How can a small protein grip a surface built from β-strands? Strand edges need backbone hydrogen-bond partners, while the nonpolar side chains beside them need shielding from water. That is the problem this bacterial DUF1934 domain-containing protein poses for a 74-residue minibinder. All structures and binding outcomes here are computed, not measured in a laboratory.

Target: MARKKPKLEYAIICDDIRQEVGKKFTFVGIYGGRDLIVRELPFIFPKLCFAVFYKDMKCGDSFSIELSEPSGKQLGQTINGELPGESKGYINFMVFALFSPLKVEKNGKYKLLITINNDKKNRNEIEFSIKLTDETQQS

Starting binder, the first running best: PLKINIILVFPGDGGAKISSKTKLEVKKKNDDDSTSVDAVSSDDDDNVKIFRFTPDDDDDDDYYLKFKSSDDDD

Predicted structure:
């Protein structure tokens, strides 16, 4: 019997993620779209944060997270992990990745790549684009 | 240099059953580099578990997040 495919339920891109009292979080400066407008290149984000929610995972599953720029070059390290616990059923989890600082040098499409169990069939790409504002381009 | 902080959250309604004695252990690609990590685990009724990793060195080695339970060898 084949298991369910791990499911990426949603992703948030924001300026900061802060832990609050009571095991909850505040997301600061959520980008409502996937076009991130900047005034100049290169541009330095003091922080750029990603929050992802997964369903239909199992304890012992592994994940890897990479960020790539438009050329395909990786920004920062690869983060690998394994899910803990003793449940035999499906579980949910969230991972927050906070990049600080993040220098972007190129306009174009960036991707946060998440691979579950080293399986290309369980790879999700959270794409966003860095674009210069029109006012900057006119100068 | 770029640092990548990681937070793992296992919500109480998400089905995960994680021992309160579970600790996050972080290893780098080579075994010579050990990284101390602050892991937060809770015994409270909502069963929410939060694990945080904050890098404190400057190298570019990939990270491997593993979990260790101190209450069993079974």
């Amino acid at each position: 019997m084949a298991r369910k495919k791990p499911k990426l339920e949603y992703a948030i891109i924001c300026d900061d993620i802060r832990q609050e009292v009571g095991k909850k979080f505040t997301f600061v400066g959520i980008y409502g779209g996937r076009d991130l407008i900047v005034r100049e290149l290169p541009f330095i984000f003091p922080k750029l944060c990603f929050a992802v929610f997964y369903k239909d995972m199992k304890c012992g599953d592994s994940f890897s997270i990479e960020l790539s720029e438009p050329s395909g070059k990786q920004l920062g390290q690869t983060i690998n992990g394994e899910l803990p616990g003793e449940s035999k059923g499906y579980i949910n989890f969230m991972v927050f990745a906070l990049f600080s600082p993040l220098k972007v040098e190129k306009n174009g499409k960036y991707k946060l790549l998440i691979t579950i169990n080293n399986d290309k069939k369980n790879r999700n790409e959270i794409e966003f684009s860095i674009k210069l504002t029109d006012e900057t381009q006119q100068s | 240099p770029l640092k990548i902080n990681i937070i793992l959250v296992f919500p109480g309604d998400g089905g995960a059953k994680i021992s309160s004695k579970t600790k996050l252990e972080v290893k780098k690609k080579n075994d010579d580099d050990s990284t101390s990590v602050d892991a937060v685990s809770s015994d409270d009724d909502d069963n929410v578990k939060i694990f945080r990793f904050t890098p404190d060195d400057d190298d570019d080695d990939d990270y491997y997040l593993k979990f260790k339970s101190s209450d069993d060898d079974d």

Round 1. Does Asn5Tyr + Pro11Ile + Lys17Ser + Tyr64Asp weaken the interaction? Binder Asn5 hydrogen-bonds to target Leu98, and Lys17 to target Glu86 and Ser87. Pro11 grazes target Asn92, and Tyr64 rests against target Asn80.

Result: Yes, the predicted interaction is far weaker. No reliable bound structure emerges, so contacts cannot explain the loss. The starting binder stays.

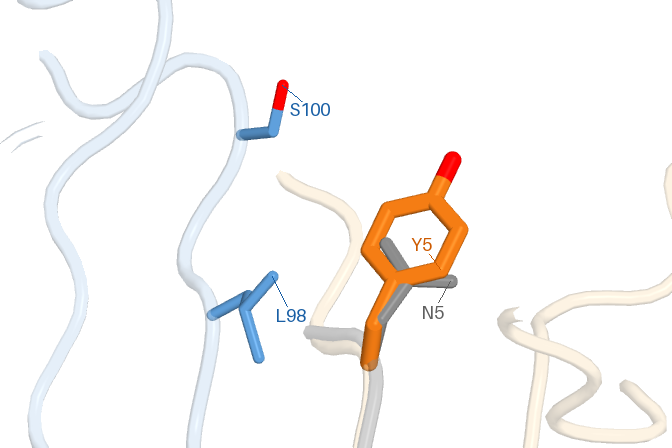
Asn5Tyr near target Leu98 and Ser100, with the old side chain gray, the new one orange and target residues blue. In every panel, a dashed line is a polar contact in that particular model; only those that persist from model to model count as bonds in the text.

Round 2. If we make Lys3Arg + Asp59Glu + Tyr63Met + Phe67Asp, do we lose affinity? Binder Lys3 and Asp59 bond through their backbones to target Ser100 and Gln77, respectively. Tyr63 covers target Gln77 and Ile79, and Phe67 target Glu82 and Pro84.

Result: Yes, predicted affinity falls steeply. The variant cannot be placed with confidence, so blaming the two lost rings is only a guess.

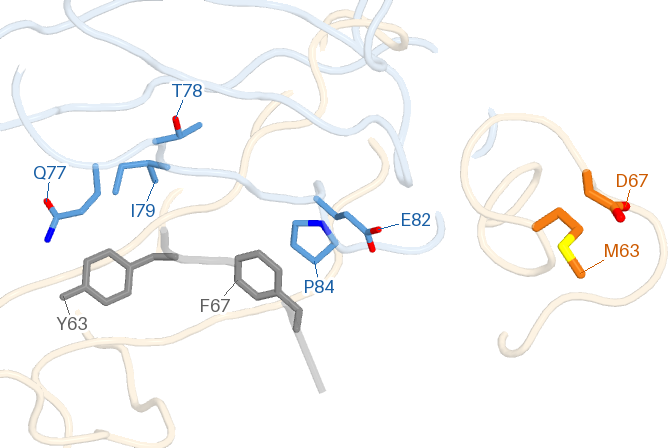
Tyr63Met + Phe67Asp, overlaid on the earlier pose, near target Gln77, Ile79, Glu82 and Pro84.

Round 3. Is the Ser19Pro + Asp61Gly variant expected to hold on more tightly? Both positions lie in binder loops: Ser19 has no steady partner, and Asp61 only brushes target Gln77.

Result: Seemingly yes; predicted binding improves, making this the running best. Pro19 meets target Glu86, and the Gly61 backbone bonds to target Gln77. Proline may steady one loop while glycine lets the other bend closer, though neither is tested alone.

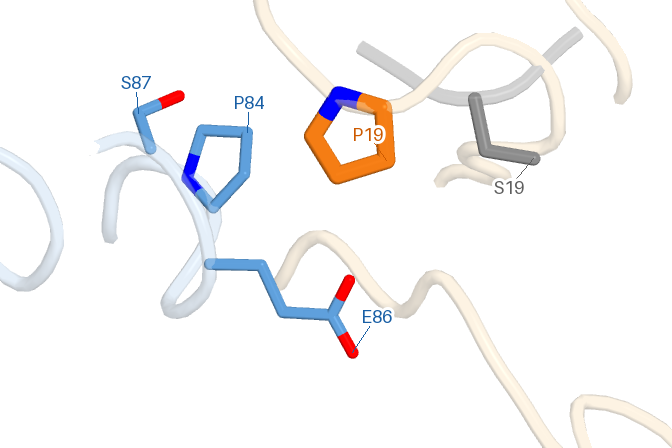
Ser19Pro beside target Pro84, Glu86 and Ser87.

Round 4. Would you tell me whether Ile6Leu + Phe10Leu + Asp60His + Leu65Met is predicted to bind more tightly or more loosely than the running best? Binder Ile6 and Leu65 touch target Ile79, Phe10 lies against target Pro84, Ile91 and Phe93, and Asp60 skims target Gln77.

Result: Far more loosely, by prediction. Leu10 loses target Ile91, while the other three keep their partners. Leucine may underfill the ring's space, but the contacts explain the drop only partly.

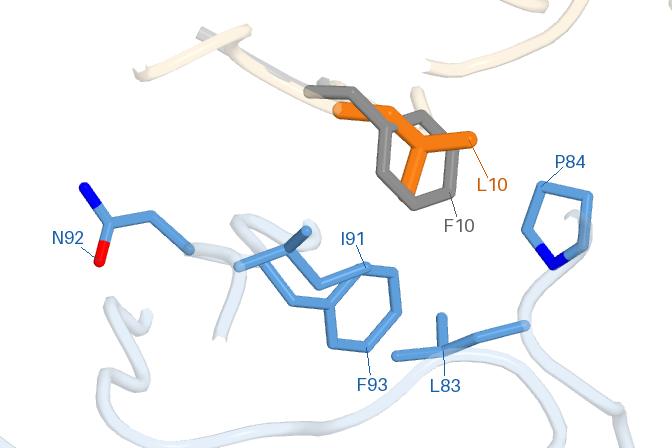
Phe10Leu among target Pro84, Ile91 and Phe93.

Round 5. Does Lys3Arg + Asn5Tyr + Pro11Val + Asp62Glu weaken the interaction? In the binder's first strand, Lys3 pairs backbones with target Ser100 and Pro101, and Asn5 with target Leu98, while Pro11 touches target Asn92. In its fifth strand, Asp62 bonds to target Thr78.

Result: No, the modelled interaction tightens, and all four substitutions carry forward. Val11 gains a backbone bond to target Asn92, Glu62 bonds to target Asn80, and Arg3 loses target Pro101. Valine has the amide hydrogen that proline lacks, which may extend the strand pairing, although the credit belongs to the set.

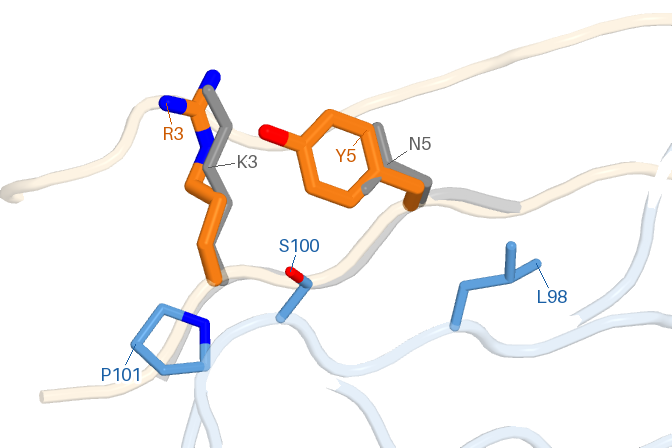
Lys3Arg + Asn5Tyr along target Leu98, Ser100 and Pro101.

Round 6. If we make Leu2Tyr + Arg3His, do we lose affinity? Binder Leu2 nestles against target Gly76 and Phe99, and Arg3 pairs with target Ser100.

Result: Yes, computed affinity drops sharply. His3 keeps the backbone bond, but Tyr2 trades target Phe99 for target Leu75 and Leu102. The ring may be too bulky for leucine's place.

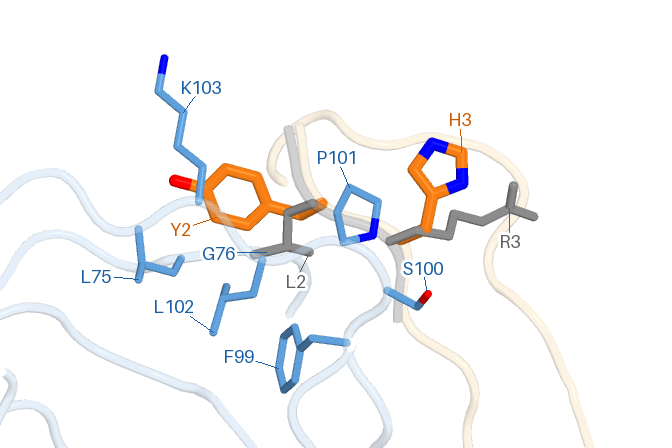
Leu2Tyr + Arg3His near target Leu75, Phe99, Ser100 and Leu102.

Round 7. Is Leu2Ile + Ile4Leu + Phe10Trp + Asp56Asn expected to hold the target more tightly? Binder Leu2 and Ile4 share target Gly76 and Phe99. Phe10 sits among target Leu83, Pro84, Ile91 and Phe93, and binder Asp56 bonds to target Gln77.

Result: Seemingly not; its predicted grip loosens greatly. Ile2 and Leu4 leave target Gly76, Trp10 loses target Phe93, and Asn56 drops the hydrogen bond. Shape probably matters here, beyond being nonpolar.

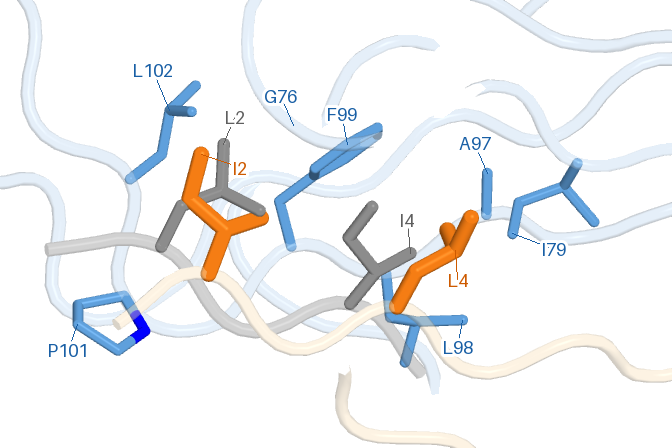
Leu2Ile + Ile4Leu near target Gly76, Ile79, Ala97 and Phe99.

Round 8. Is Leu2Ile + Ala16Asn + Asp46Gln + Tyr64Thr expected to bind more tightly or more loosely? Binder Leu2 touches target Phe99, Ala16 target Gly89, and Tyr64 target Asn80. Asp46 forms a salt bridge with target Lys23.

Result: Much more loosely in the prediction. Asn16 adds hydrogen bonds to target Ser87 and Tyr90, but the salt bridge disappears, and Ile2 and Thr64 hardly reach the target. These losses plausibly outweigh the gains.

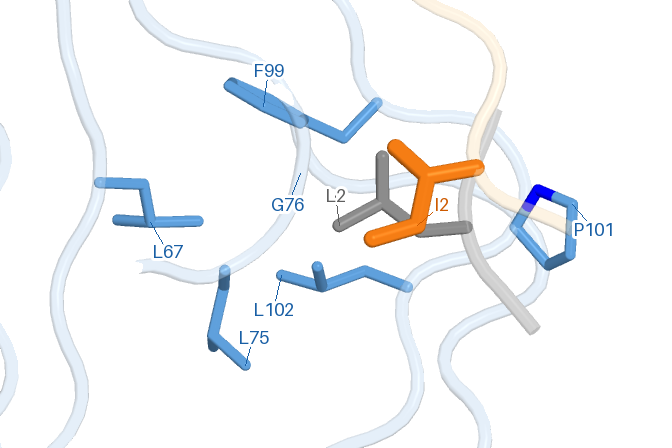
Leu2Ile near target Leu75, Gly76 and Phe99.

Round 9. Does Asp13Lys + Asp59Gly weaken the interaction? In the binder's loops, Asp13 pairs with target Tyr90 near the like-charged target Asp56, and Asp59 bonds to target Gln77.

Result: No, the predicted interaction is essentially unaffected, and the running best stays. The like-charge pairing goes, and both hydrogen bonds survive. They use the binder's backbone, which may explain the tolerance.

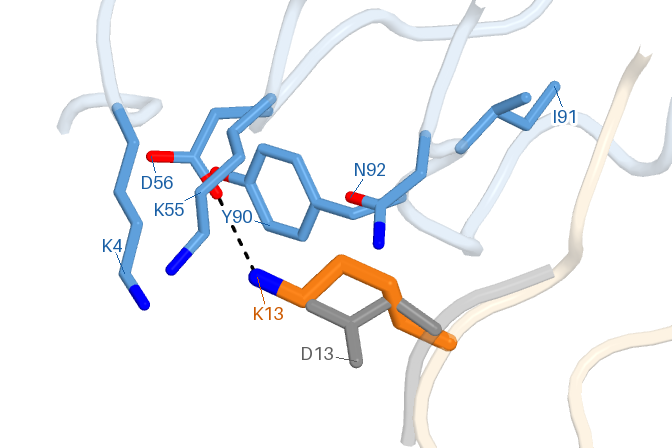
Asp13Lys near target Asp56, Tyr90 and Asn92.

Round 10. If we make Ile6Ala + Ile7Leu, do we lose affinity? Midway along the first strand, binder Ile6 contacts target Ile79 and Ala97, while Ile7 contacts target Phe25, Phe96 and Leu98.

Result: Yes, expected affinity falls a long way. Ala6 loses both partners, and Leu7 loses target Leu98 and a backbone bond to target Phe96. Alanine probably leaves a gap, and leucine favors strands less than β-branched isoleucine does.

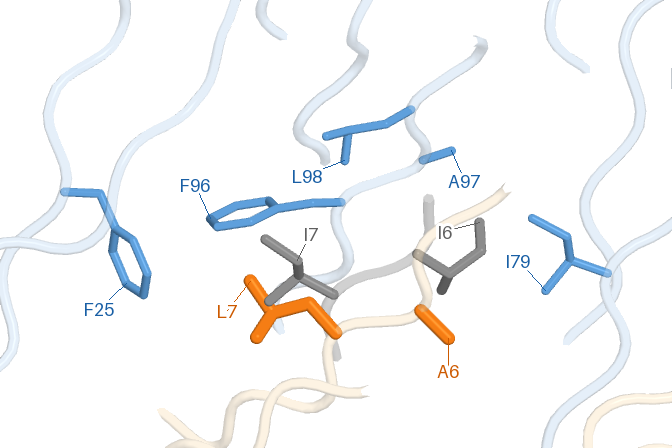
Ile6Ala + Ile7Leu near target Phe25, Ile79, Phe96 and Ala97.

Round 11. Is the Leu2Gln + Tyr64His variant predicted to hold on more tightly? Binder Leu2 leans on target Gly76 and Phe99, and Tyr64 on target Asn80.

Result: Seemingly not; its modelled grip is far looser. Both new residues make only glancing contact, and binder Ile7 loses target Phe25 and Leu98. Polar glutamine likely suits the nonpolar patch poorly, though histidine may share the blame.

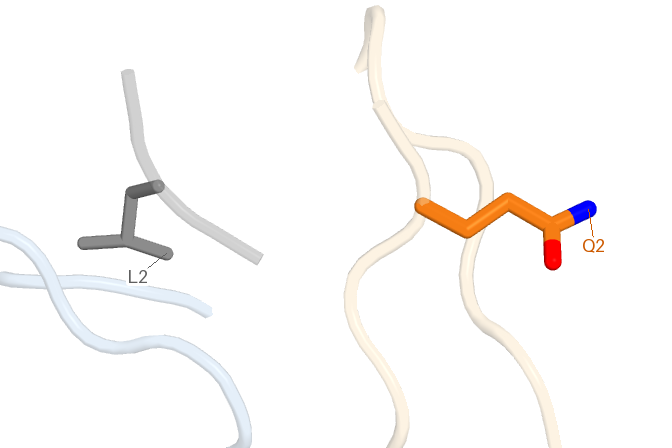
Leu2Gln, with the old binder overlaid on the new pose and no target residue close enough to draw.

Round 12. Could you tell me whether Val48Gln + Leu65Ile is predicted to bind more tightly or more loosely? Binder Val48 touches target Lys23. Leu65 covers target Ile79 and pairs backbones with target Asn80 and Glu82.

Result: Far more loosely, as computed. Both positions keep their partners, and although binder Ile18 slips off target Pro84, the contacts offer no clear explanation.

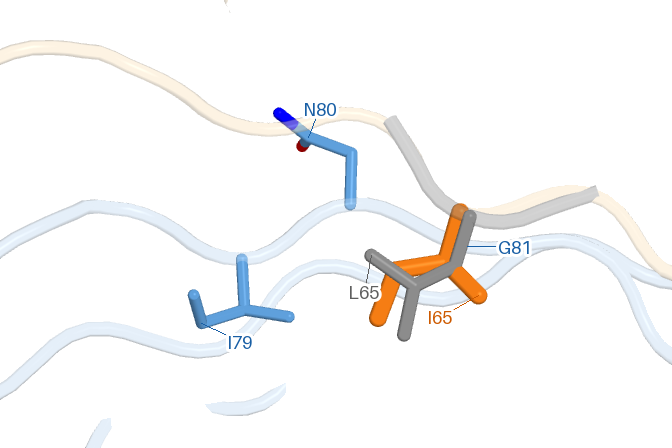
Leu65Ile beside target Ile79, Asn80 and Gly81.

Round 13. Does Val9Ile + Leu65Glu weaken the interaction? Binder Val9 rests on target Phe25, Met94 and Phe96, and Leu65 on target Ile79.

Result: Yes, it greatly weakens the predicted interaction. Ile9 keeps its partners, but Glu65 loses all steady contact, backbone bonds included, and the binder shifts. A charge beside nonpolar target Ile79 is a likely cost.

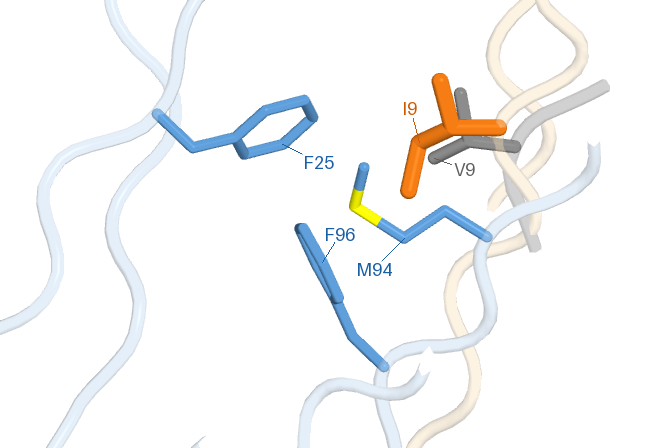
Val9Ile against target Phe25, Met94 and Phe96.

Round 14. If we make Arg3Tyr + Asp13Lys + Tyr63Trp + Phe67Trp, do we lose affinity? Binder Arg3 pairs with target Ser100, and Asp13 with target Tyr90. Tyr63 lies over target Gln77 and Ile79, and Phe67 over target Glu82 and Pro84.

Result: Yes, predicted affinity falls heavily. Both tryptophans retain those partners, but Tyr3 and Lys13 lose their backbone bonds. Since Lys13 keeps its bond in round 9, the larger rings may be disturbing the fit.

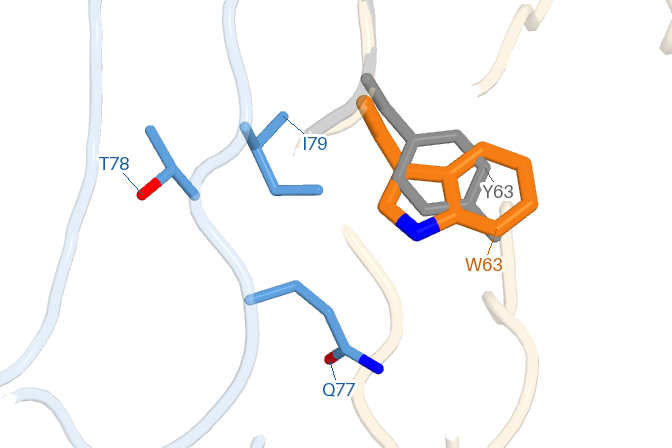
Tyr63Trp beside target Gln77, Thr78 and Ile79.

Round 15. Is Leu8Tyr + Phe10Met predicted to hold the target more tightly? Binder Leu8 tucks against target Phe63, Phe93 and Val95, and Phe10 against target Leu83, Pro84, Ile91 and Phe93.

Result: Seemingly not; the computed grip slackens severely. Both lose their packing, and backbone bonds to target Phe96 and Leu98 vanish. Tyrosine's bulk and hydroxyl, together with the missing Phe10 ring, may unseat the strand.

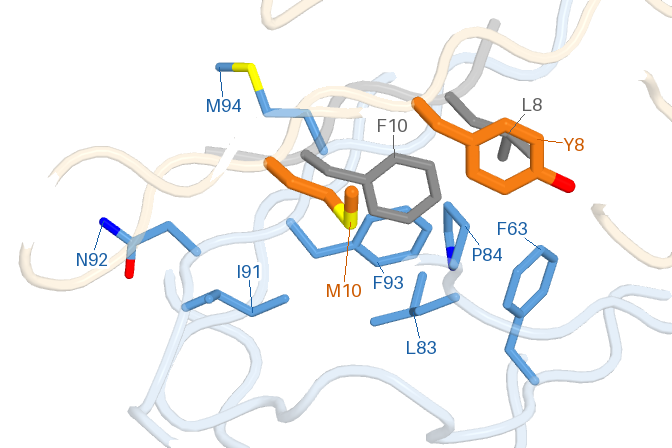
Leu8Tyr + Phe10Met near target Phe63, Leu83, Ile91 and Phe93.

Round 16. Is Lys66Met + Phe67His expected to bind more tightly or more loosely than the running best? Binder Lys66 just brushes target Glu82, while Phe67 spans target Glu82 and Pro84.

Result: Much more loosely, according to the prediction. Met66 stays peripheral, and His67 keeps only target Pro84. The smaller, more polar ring probably covers this patch less well.

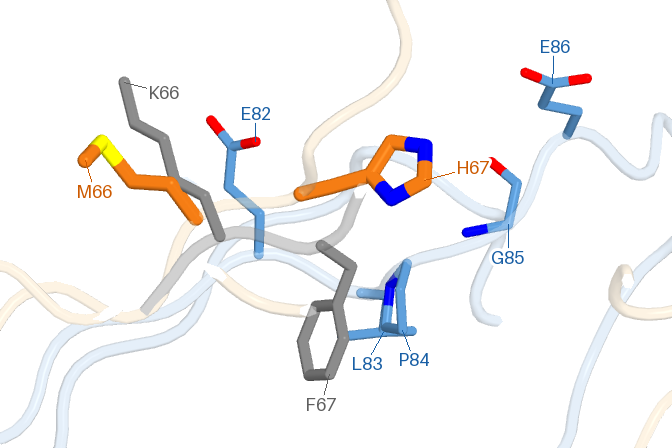
Lys66Met + Phe67His near target Glu82 and Pro84.

The best design overall comes from round 5. It carries Lys3Arg + Asn5Tyr + Pro11Val + Ser19Pro + Asp61Gly + Asp62Glu and is predicted to bind far better than the start.

Final binder: PLRIYIILVFVGDGGAKIPSKTKLEVKKKNDDDSTSVDAVSSDDDDNVKIFRFTPDDDDDGEYYLKFKSSDDDD

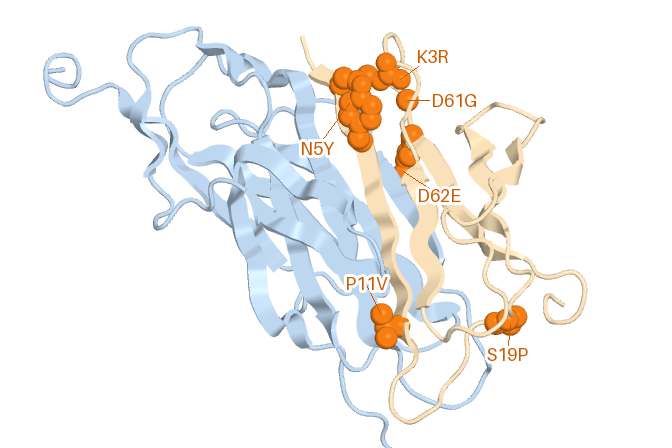
The final complex, with the target pale blue, the binder pale orange and side chains that differ from the start as orange spheres.

What does this target want from a binder? The predictions favor two paired strands, the binder's first along target Asn92 to Ser100 and its fifth along target Thr78 to Glu82. On the first, they favor closely fitting aliphatic side chains at Leu2, Ile4, Ile6, Ile7, Leu8 and Val9, a phenyl ring at Phe10, and a backbone able to pair at position 11. On the fifth, they favor aromatic Tyr63, Tyr64 and Phe67 around nonpolar Leu65. In the binder's loops, acidic Asp46 complements target Lys23, Pro19 and Gly61 help as a pair, and positions 13 and 59 appear more forgiving.

Because substitutions always come in groups, these preferences are inferences. The predictions argue against putting polar groups on the nonpolar patches, shrinking or enlarging the anchoring side chains, and assuming that leucine and isoleucine are interchangeable.